The starting design is a nanobody (VHH) that sits against the helices and adjoining loops of a helix-turn-helix domain-containing protein from the Burkholderia cepacia complex. All structures and binding outcomes described here are computed predictions, not measurements.

Target sequence: MSKHHAHTEYFRDGLVVSPSGAELRAIRLSLSLTQPEAAKVVHVDTRTWQKWEGDERGMHPAYLELFLIKTGV

Starting design: EVQLVESGGGLVQPGGSLTLSCAASGFTVSADLMAWYRQAPGKKRELVAAITTQGEPAYMDSVKGRFTISRDNAKNSVYLQMNSLRAEDTAVYYCARFSPDDEDDDSWGQGTLVTVSS

Co-folded model of the target and the binder:
């Protein structure tokens, strides 16, 4: 799981890298979304979203890209 | 063994249409996020369209209204209907899948070339 290069390489070369849990939480909070609301945007369980924010699982960059498209970020 | 095999690319005039197909094996297409990416010569690979596990599509702005992603669970396949094609749509199109469970768990097809030329 390659979490250490997620911060600054997030938008490099047209492909995003996985965000850290803290980065993902910051994005969600900037949009004023609860965890269940954010999970619904990309059609995953709330528990899956919570595992992403807690760094129990890595969020695939494609899911972040989908989330950003759907939320207009 | 996961495999994604794209087909349907070709040469088409501006304003024309093509349908791309992605036949999947080794996993169920409704279990993962499925997407079409494209890469034009000299450019970065970019997301074109995605379809969620629940069948909801999403599109980049430049293709919205012209392209439609769809999924056929019985054939374990994903499609990209491309209408009103433009020269800037010329690229190699890739089918891809992404797991919600692991940031490193993705699979890609070999790509199918779409050329839009007058």
């Amino acid at each position: 799981m390659s979490k250490h290069h997620a911060h600054t390489e997030y938008f490099r070369d047209g492909l995003v890298v996985s965000p850290s849990g803290a980065e993902l939480r910051a994005i969600r909070l900037s949009l004023s979304l609860t965890q269940p609301e954010a999970a619904k945007v990309v059609h995953v369980d709330t528990r899956t979203w919570q595992k992403w924010e807690g760094d129990e699982r890595g969020m695939h960059p494609a899911y972040l890209e989908l989330f950003l498209i759907k939320t207009g970020v | 063994e996961v495999q994604l095999v794209e087909s349907g690319g070709g040469l088409v005039q501006p304003g024309g249409s093509l349908t791309l197909s992605c036949a999947a094996s080794g996993f169920t297409v409704s279990a993962d996020l499925m997407a079409w990416y494209r890469q034009a010569p000299g450019k970065k690979r970019e997301l074109v369209a995605a379809i969620t596990t629940q069948g909801e599509p999403a599109y980049m702005d430049s293709v919205k209204g012209r392209f439609t992603i769809s999924r056929d669970n019985a054939k374990n396949s994903v499609y990209l209907q491309m209408n009103s094609l433009r020269a800037e749509d010329t690229a190699v199109y890739y089918c891809a899948r992404f797991s919600p469970d692991d940031e490193d768990d993705d699979s890609w097809g070999q790509g199918t070339l779409v050329t839009v030329s007058s």

Residues are numbered sequentially along each chain, not by an antibody scheme. The binder's CDR1 rests on target A62, Y63 and L66, while CDR2 gathers around target H43 and reaches K70. CDR3 meets target S18, W52 and much of the stretch from R57 to Y63, and the framework touches target D13 and E65. Each swap is made in the parent sequence, meaning the best design so far.

## Design 1: P100F

The CDR3 swap P100F gives a far poorer predicted binder. Proline lies against target Y63 and hydrogen-bonds through its backbone to target W52. With phenylalanine the nanobody cannot be placed reliably, perhaps because the ring is too large for this site.

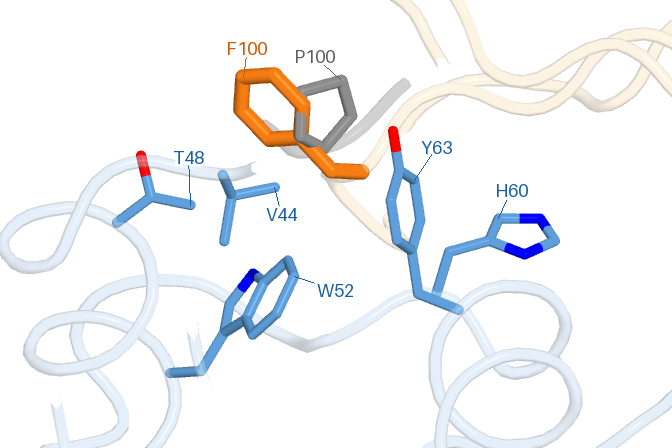
P100F with target V44, T48, W52, H60 and Y63, showing the old side chain in gray, the new one in orange and target residues in blue. The close-ups each come from a single predicted structure, whose polar contacts are dashed; the text counts only contacts that most of the models share.

## Design 2: T52V

T52V, in CDR2, ranks about level with the parent sequence and is not kept. Valine preserves threonine's shape and its contact with target H43, but lacks the hydroxyl for the hydrogen bond. Binder Q54 and E56 also lose contacts with H43, while the E56 backbone gains a hydrogen bond to target K70, which may compensate.

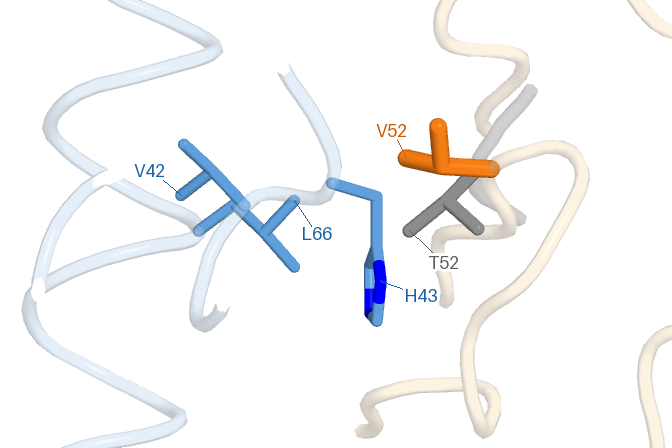
T52V beside target V42, H43 and L66.

## Design 3: P100A

P100A outperforms in silico and enters the parent sequence. Alanine keeps both the backbone hydrogen bond to target W52 and the contact with Y63, so the contacts do not explain the gain. Given the phenylalanine result, this CDR3 position may prefer a small residue without proline's backbone constraint.

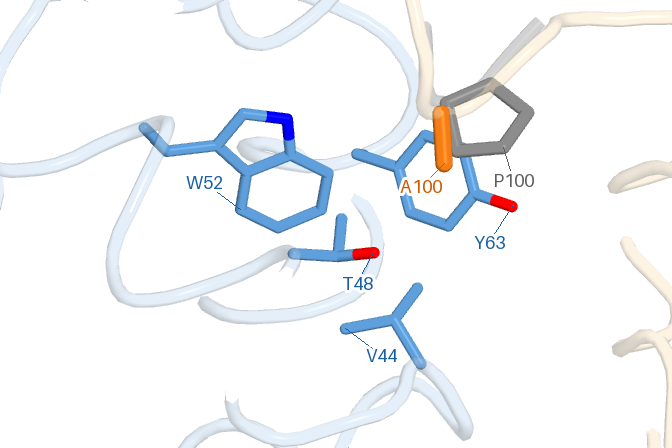
P100A with target V44, T48, W52 and Y63.

## Design 4: F98Y

F98Y, in CDR3, is predicted to destabilize the complex severely. Phenylalanine rests against target H60 and A62, whereas the tyrosine design has no dependable binding mode. Only a hydroxyl is added, suggesting that the ring tip has no room or no partner for a polar group.

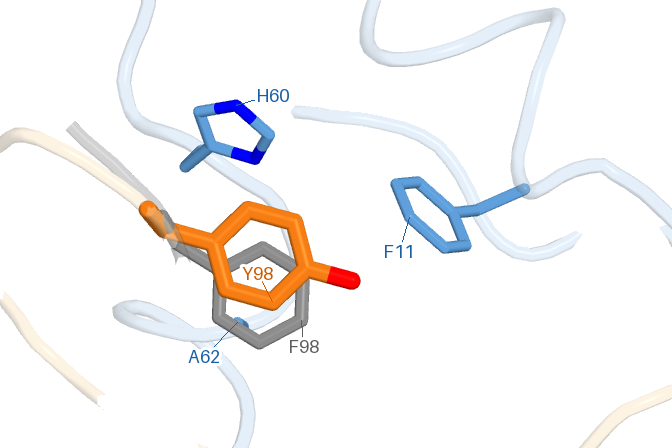
F98Y near target F11, H60 and A62.

## Design 5: T53S

With T53S in CDR2, the design ranks worse. Threonine hydrogen-bonds to the backbone of target H43, but serine only grazes that residue. Both carry a hydroxyl, so threonine's methyl group probably helps hold it in position.

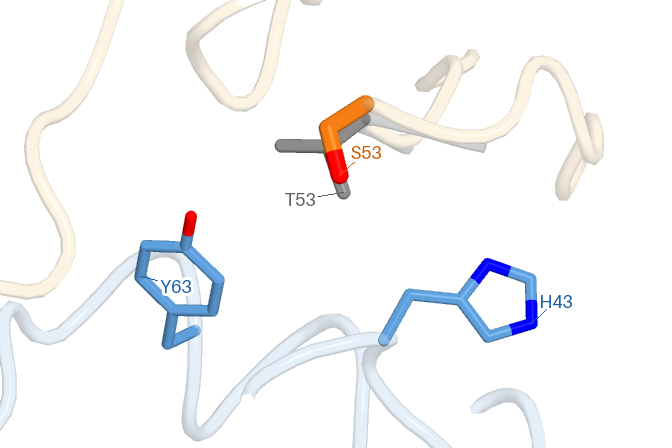
T53S with target H43 and Y63.

## Design 6: A58E

The CDR2 swap A58E underperforms in silico. Alanine touches target K70, while glutamate lies against target L66 and I69. Binder T52 loses its hydrogen bond to target H43, although binder D106 gains one to target H7. Placing a charge beside two hydrophobic side chains may cost more than the new contacts return.

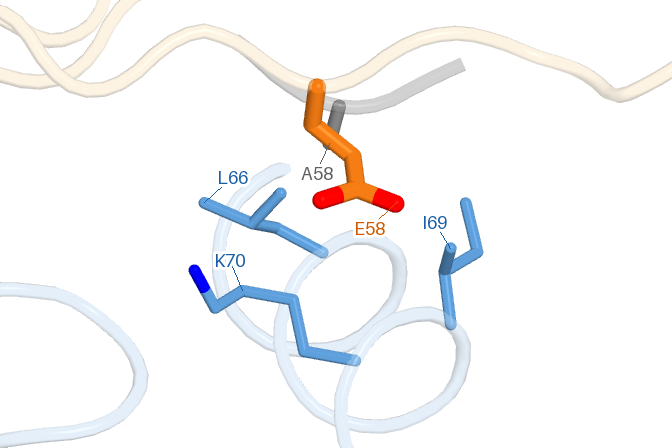
A58E alongside target L66, I69 and K70.

## Design 7: E103I

E103I, in CDR3, is a better predicted binder and joins P100A in the parent sequence. Glutamate contacts target S18 and G58, with a hydrogen bond between its backbone and that of G58. Isoleucine gives up that bond and the S18 contact but lies along target G58, M59, H60 and P61, a surface that appears to suit a branched hydrophobic side chain. Elsewhere, hydrogen bonds form from binder K44 to the target D13 backbone, and between the binder P57 backbone and target K70.

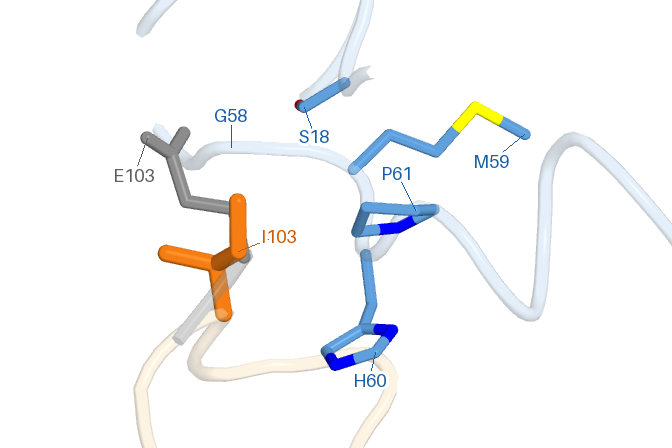
E103I with target S18, G58, M59, H60 and P61.

## Design 8: Q54S

Q54S ranks far worse than the parent sequence. Serine, like glutamine, touches and hydrogen-bonds to target H43, so the contacts at this CDR2 position do not explain the drop. However, binder T52 and P57 lose their hydrogen bonds to target H43 and K70, respectively, hinting that the shorter side chain changes how the loop sits.

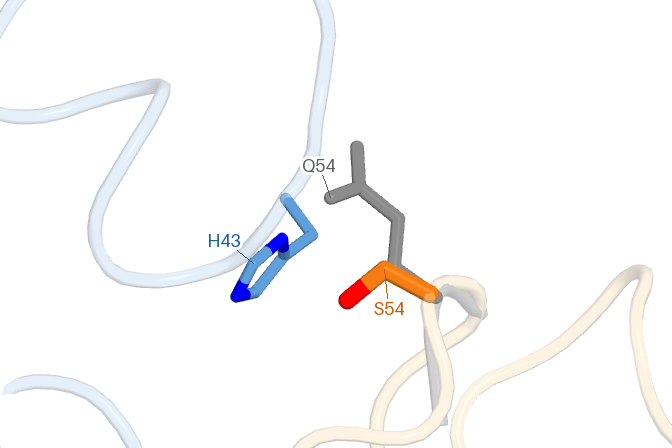
Q54S beside target H43.

## Design 9: A50K

A50K, in CDR2, is predicted to destabilize the complex. Alanine scarcely reaches target L66, whereas lysine contacts both L66 and E65 and forms a salt bridge with the latter. Meanwhile, binder K44 loses its hold on target D13, and binder D106 its hydrogen bond to target H60. Accommodating the long side chain may shift the nanobody enough to outweigh the new charge pair.

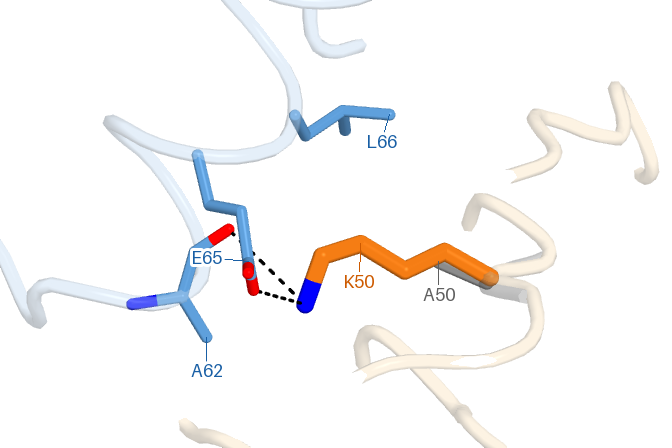
A50K with target A62, E65 and L66.

## Design 10: Y59R

Y59R makes a poorer predicted binder. Tyrosine and arginine both only brush target I69, and the hydrogen bond between the binder P57 backbone and target K70 disappears. The effect is probably indirect, perhaps through the shape of CDR2.

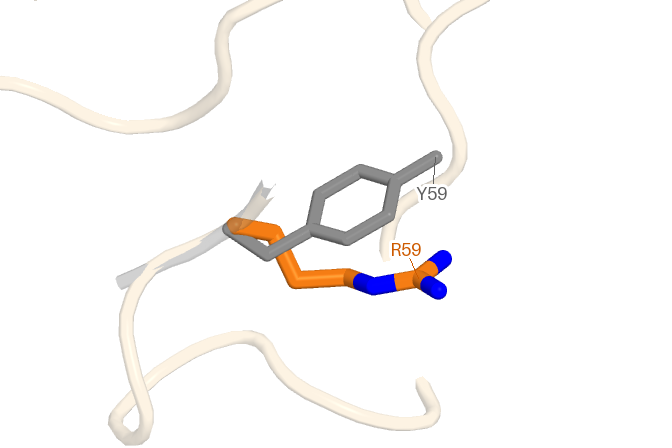
Y59R, with no target residue close enough to be drawn.

## Design 11: L33V

The CDR1 swap L33V underperforms by a wide margin in silico. Leucine nestles against A62, Y63 and L66 on a target helix, but with valine no convincing arrangement of the complex emerges. Valine is also hydrophobic, so its shorter reach or different branching is the likely problem.

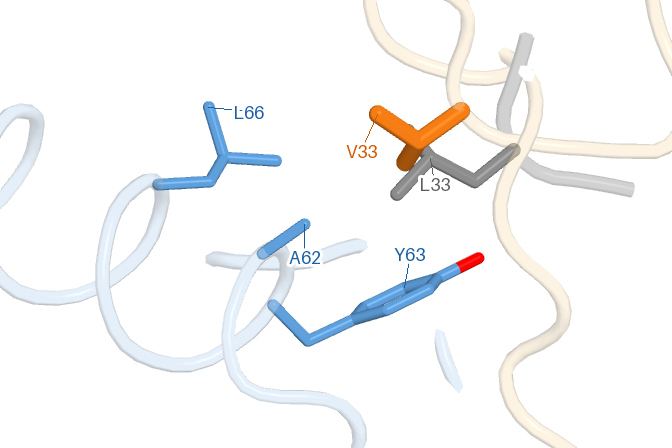
L33V with target A62, Y63 and L66.

## Design 12: I103P

With I103P in CDR3, the nanobody ranks worse. Of isoleucine's contacts from target G58 to P61, proline retains only G58, and the hydrogen bonds from binder K44 and P57 are lost. The compact ring seems unable to cover this surface.

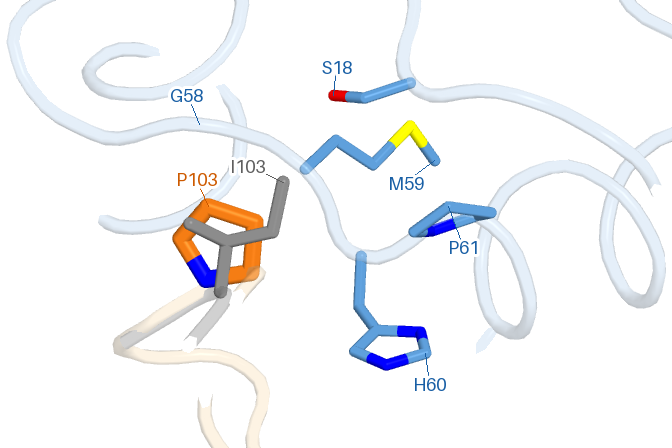
I103P near target S18, G58, M59, H60 and P61.

## Design 13: I103N

I103N is a much poorer predicted binder. Asparagine still touches target G58 and H60 but leaves M59 and P61, and the binder's K44 and P57 hydrogen bonds again disappear. Together with glutamate and proline, it suggests that this position benefits from both reach and nonpolar character.

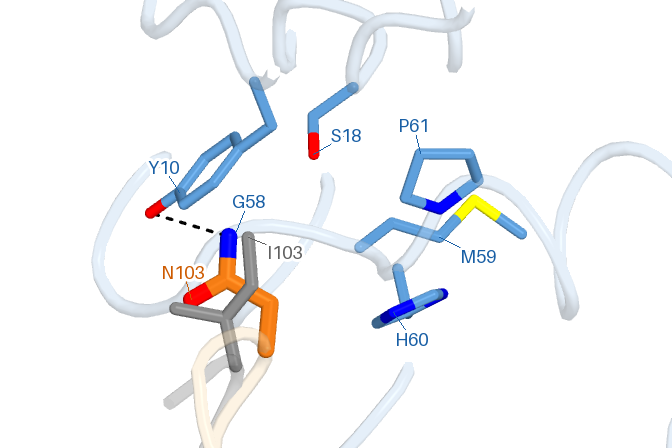
I103N with target Y10, S18, G58, M59, H60 and P61.

## Design 14: D106E

D106E, in CDR3, is predicted to stabilize the complex and is carried forward with P100A and E103I. Both acids hydrogen-bond to target H60, so no new contact accounts for the gain. Glutamate's extra methylene may let the carboxylate meet the histidine with less strain.

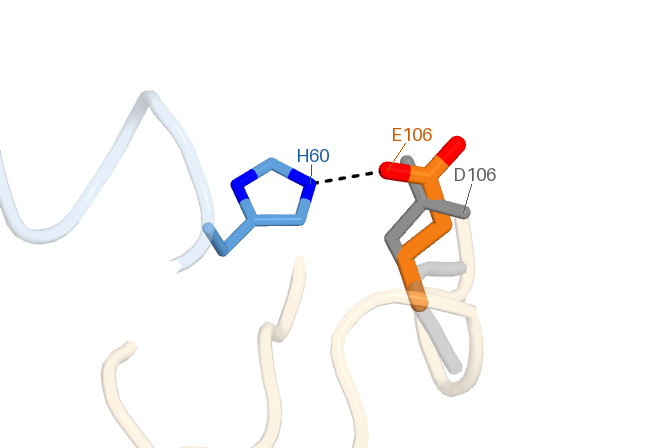
D106E beside target H60.

## Design 15: E56L

E56L underperforms the parent sequence in silico. Leucine stays against target H43 and K70 but cannot make glutamate's hydrogen bond to the former or salt bridge to the latter. The backbone of binder D101 also loses a hydrogen bond to target R57. This CDR2 site appears to reward charge and polarity beyond simple contact.

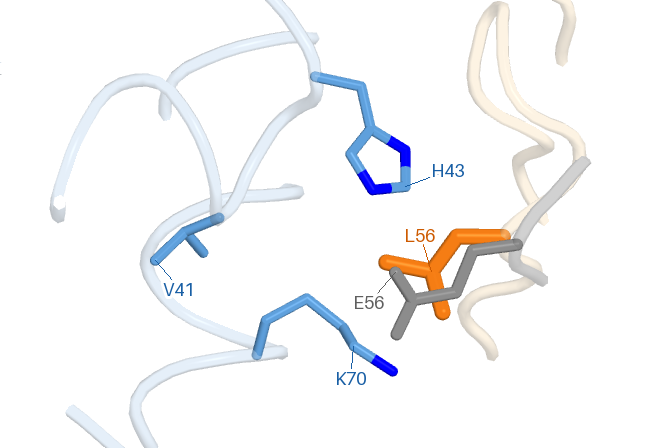
E56L with target V41, H43 and K70.

## Design 16: L33K

L33K ranks far worse. Whereas leucine sits on target A62, Y63 and L66, lysine leaves the nanobody's placement uncertain. Lysine has the length that valine lacks, but its charge probably fits poorly on this largely nonpolar patch.

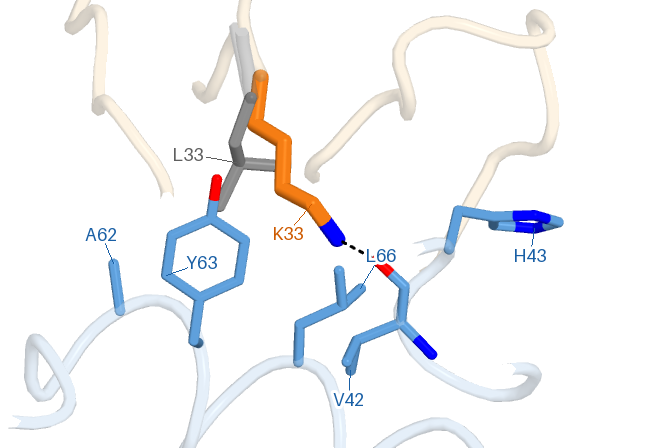
L33K among target V42, H43, A62, Y63 and L66.

## The resulting interface

The best design overall is design 14, which combines the CDR3 swaps P100A, E103I and D106E. It is a far better predicted binder than the starting design, and its interface is modelled with confidence.

Final sequence: EVQLVESGGGLVQPGGSLTLSCAASGFTVSADLMAWYRQAPGKKRELVAAITTQGEPAYMDSVKGRFTISRDNAKNSVYLQMNSLRAEDTAVYYCARFSADDIDDESWGQGTLVTVSS

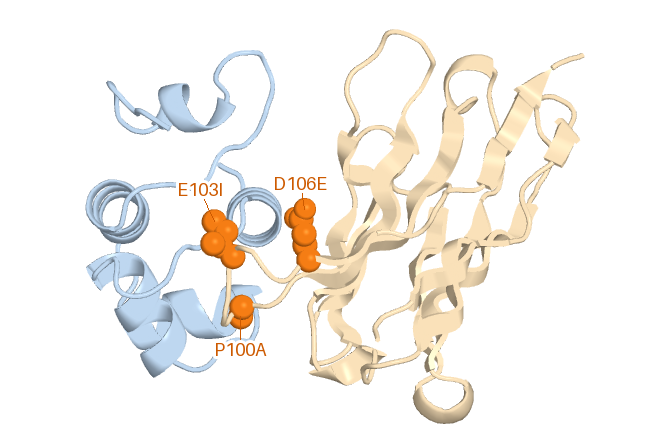
The whole final complex, with the target in pale blue, the binder in pale orange and side chains that differ from the start as orange spheres.

The predictions favor a closely fitted nonpolar center over target G58 to L66. On the binder, this means leucine at 33, phenylalanine at 98, a small alanine at 100 and isoleucine at 103. Around that center they favor polar partners: binder T53, Q54 and E56 at target H43, and the binder's acidic E56, D101 and E106 facing target K70, R57 and H60, respectively, although D101 itself is untested. Binder position 52 accepts either threonine or valine.

The binder swaps to avoid, by these predictions, add bulk at 98 or 100, shorten or charge residue 33, put proline or a polar residue at 103, trim 53 or 54 to serine, or remove the acid at 56. The long charged side chains tried at 50, 58 and 59 are also disfavored, even when one forms a new salt bridge.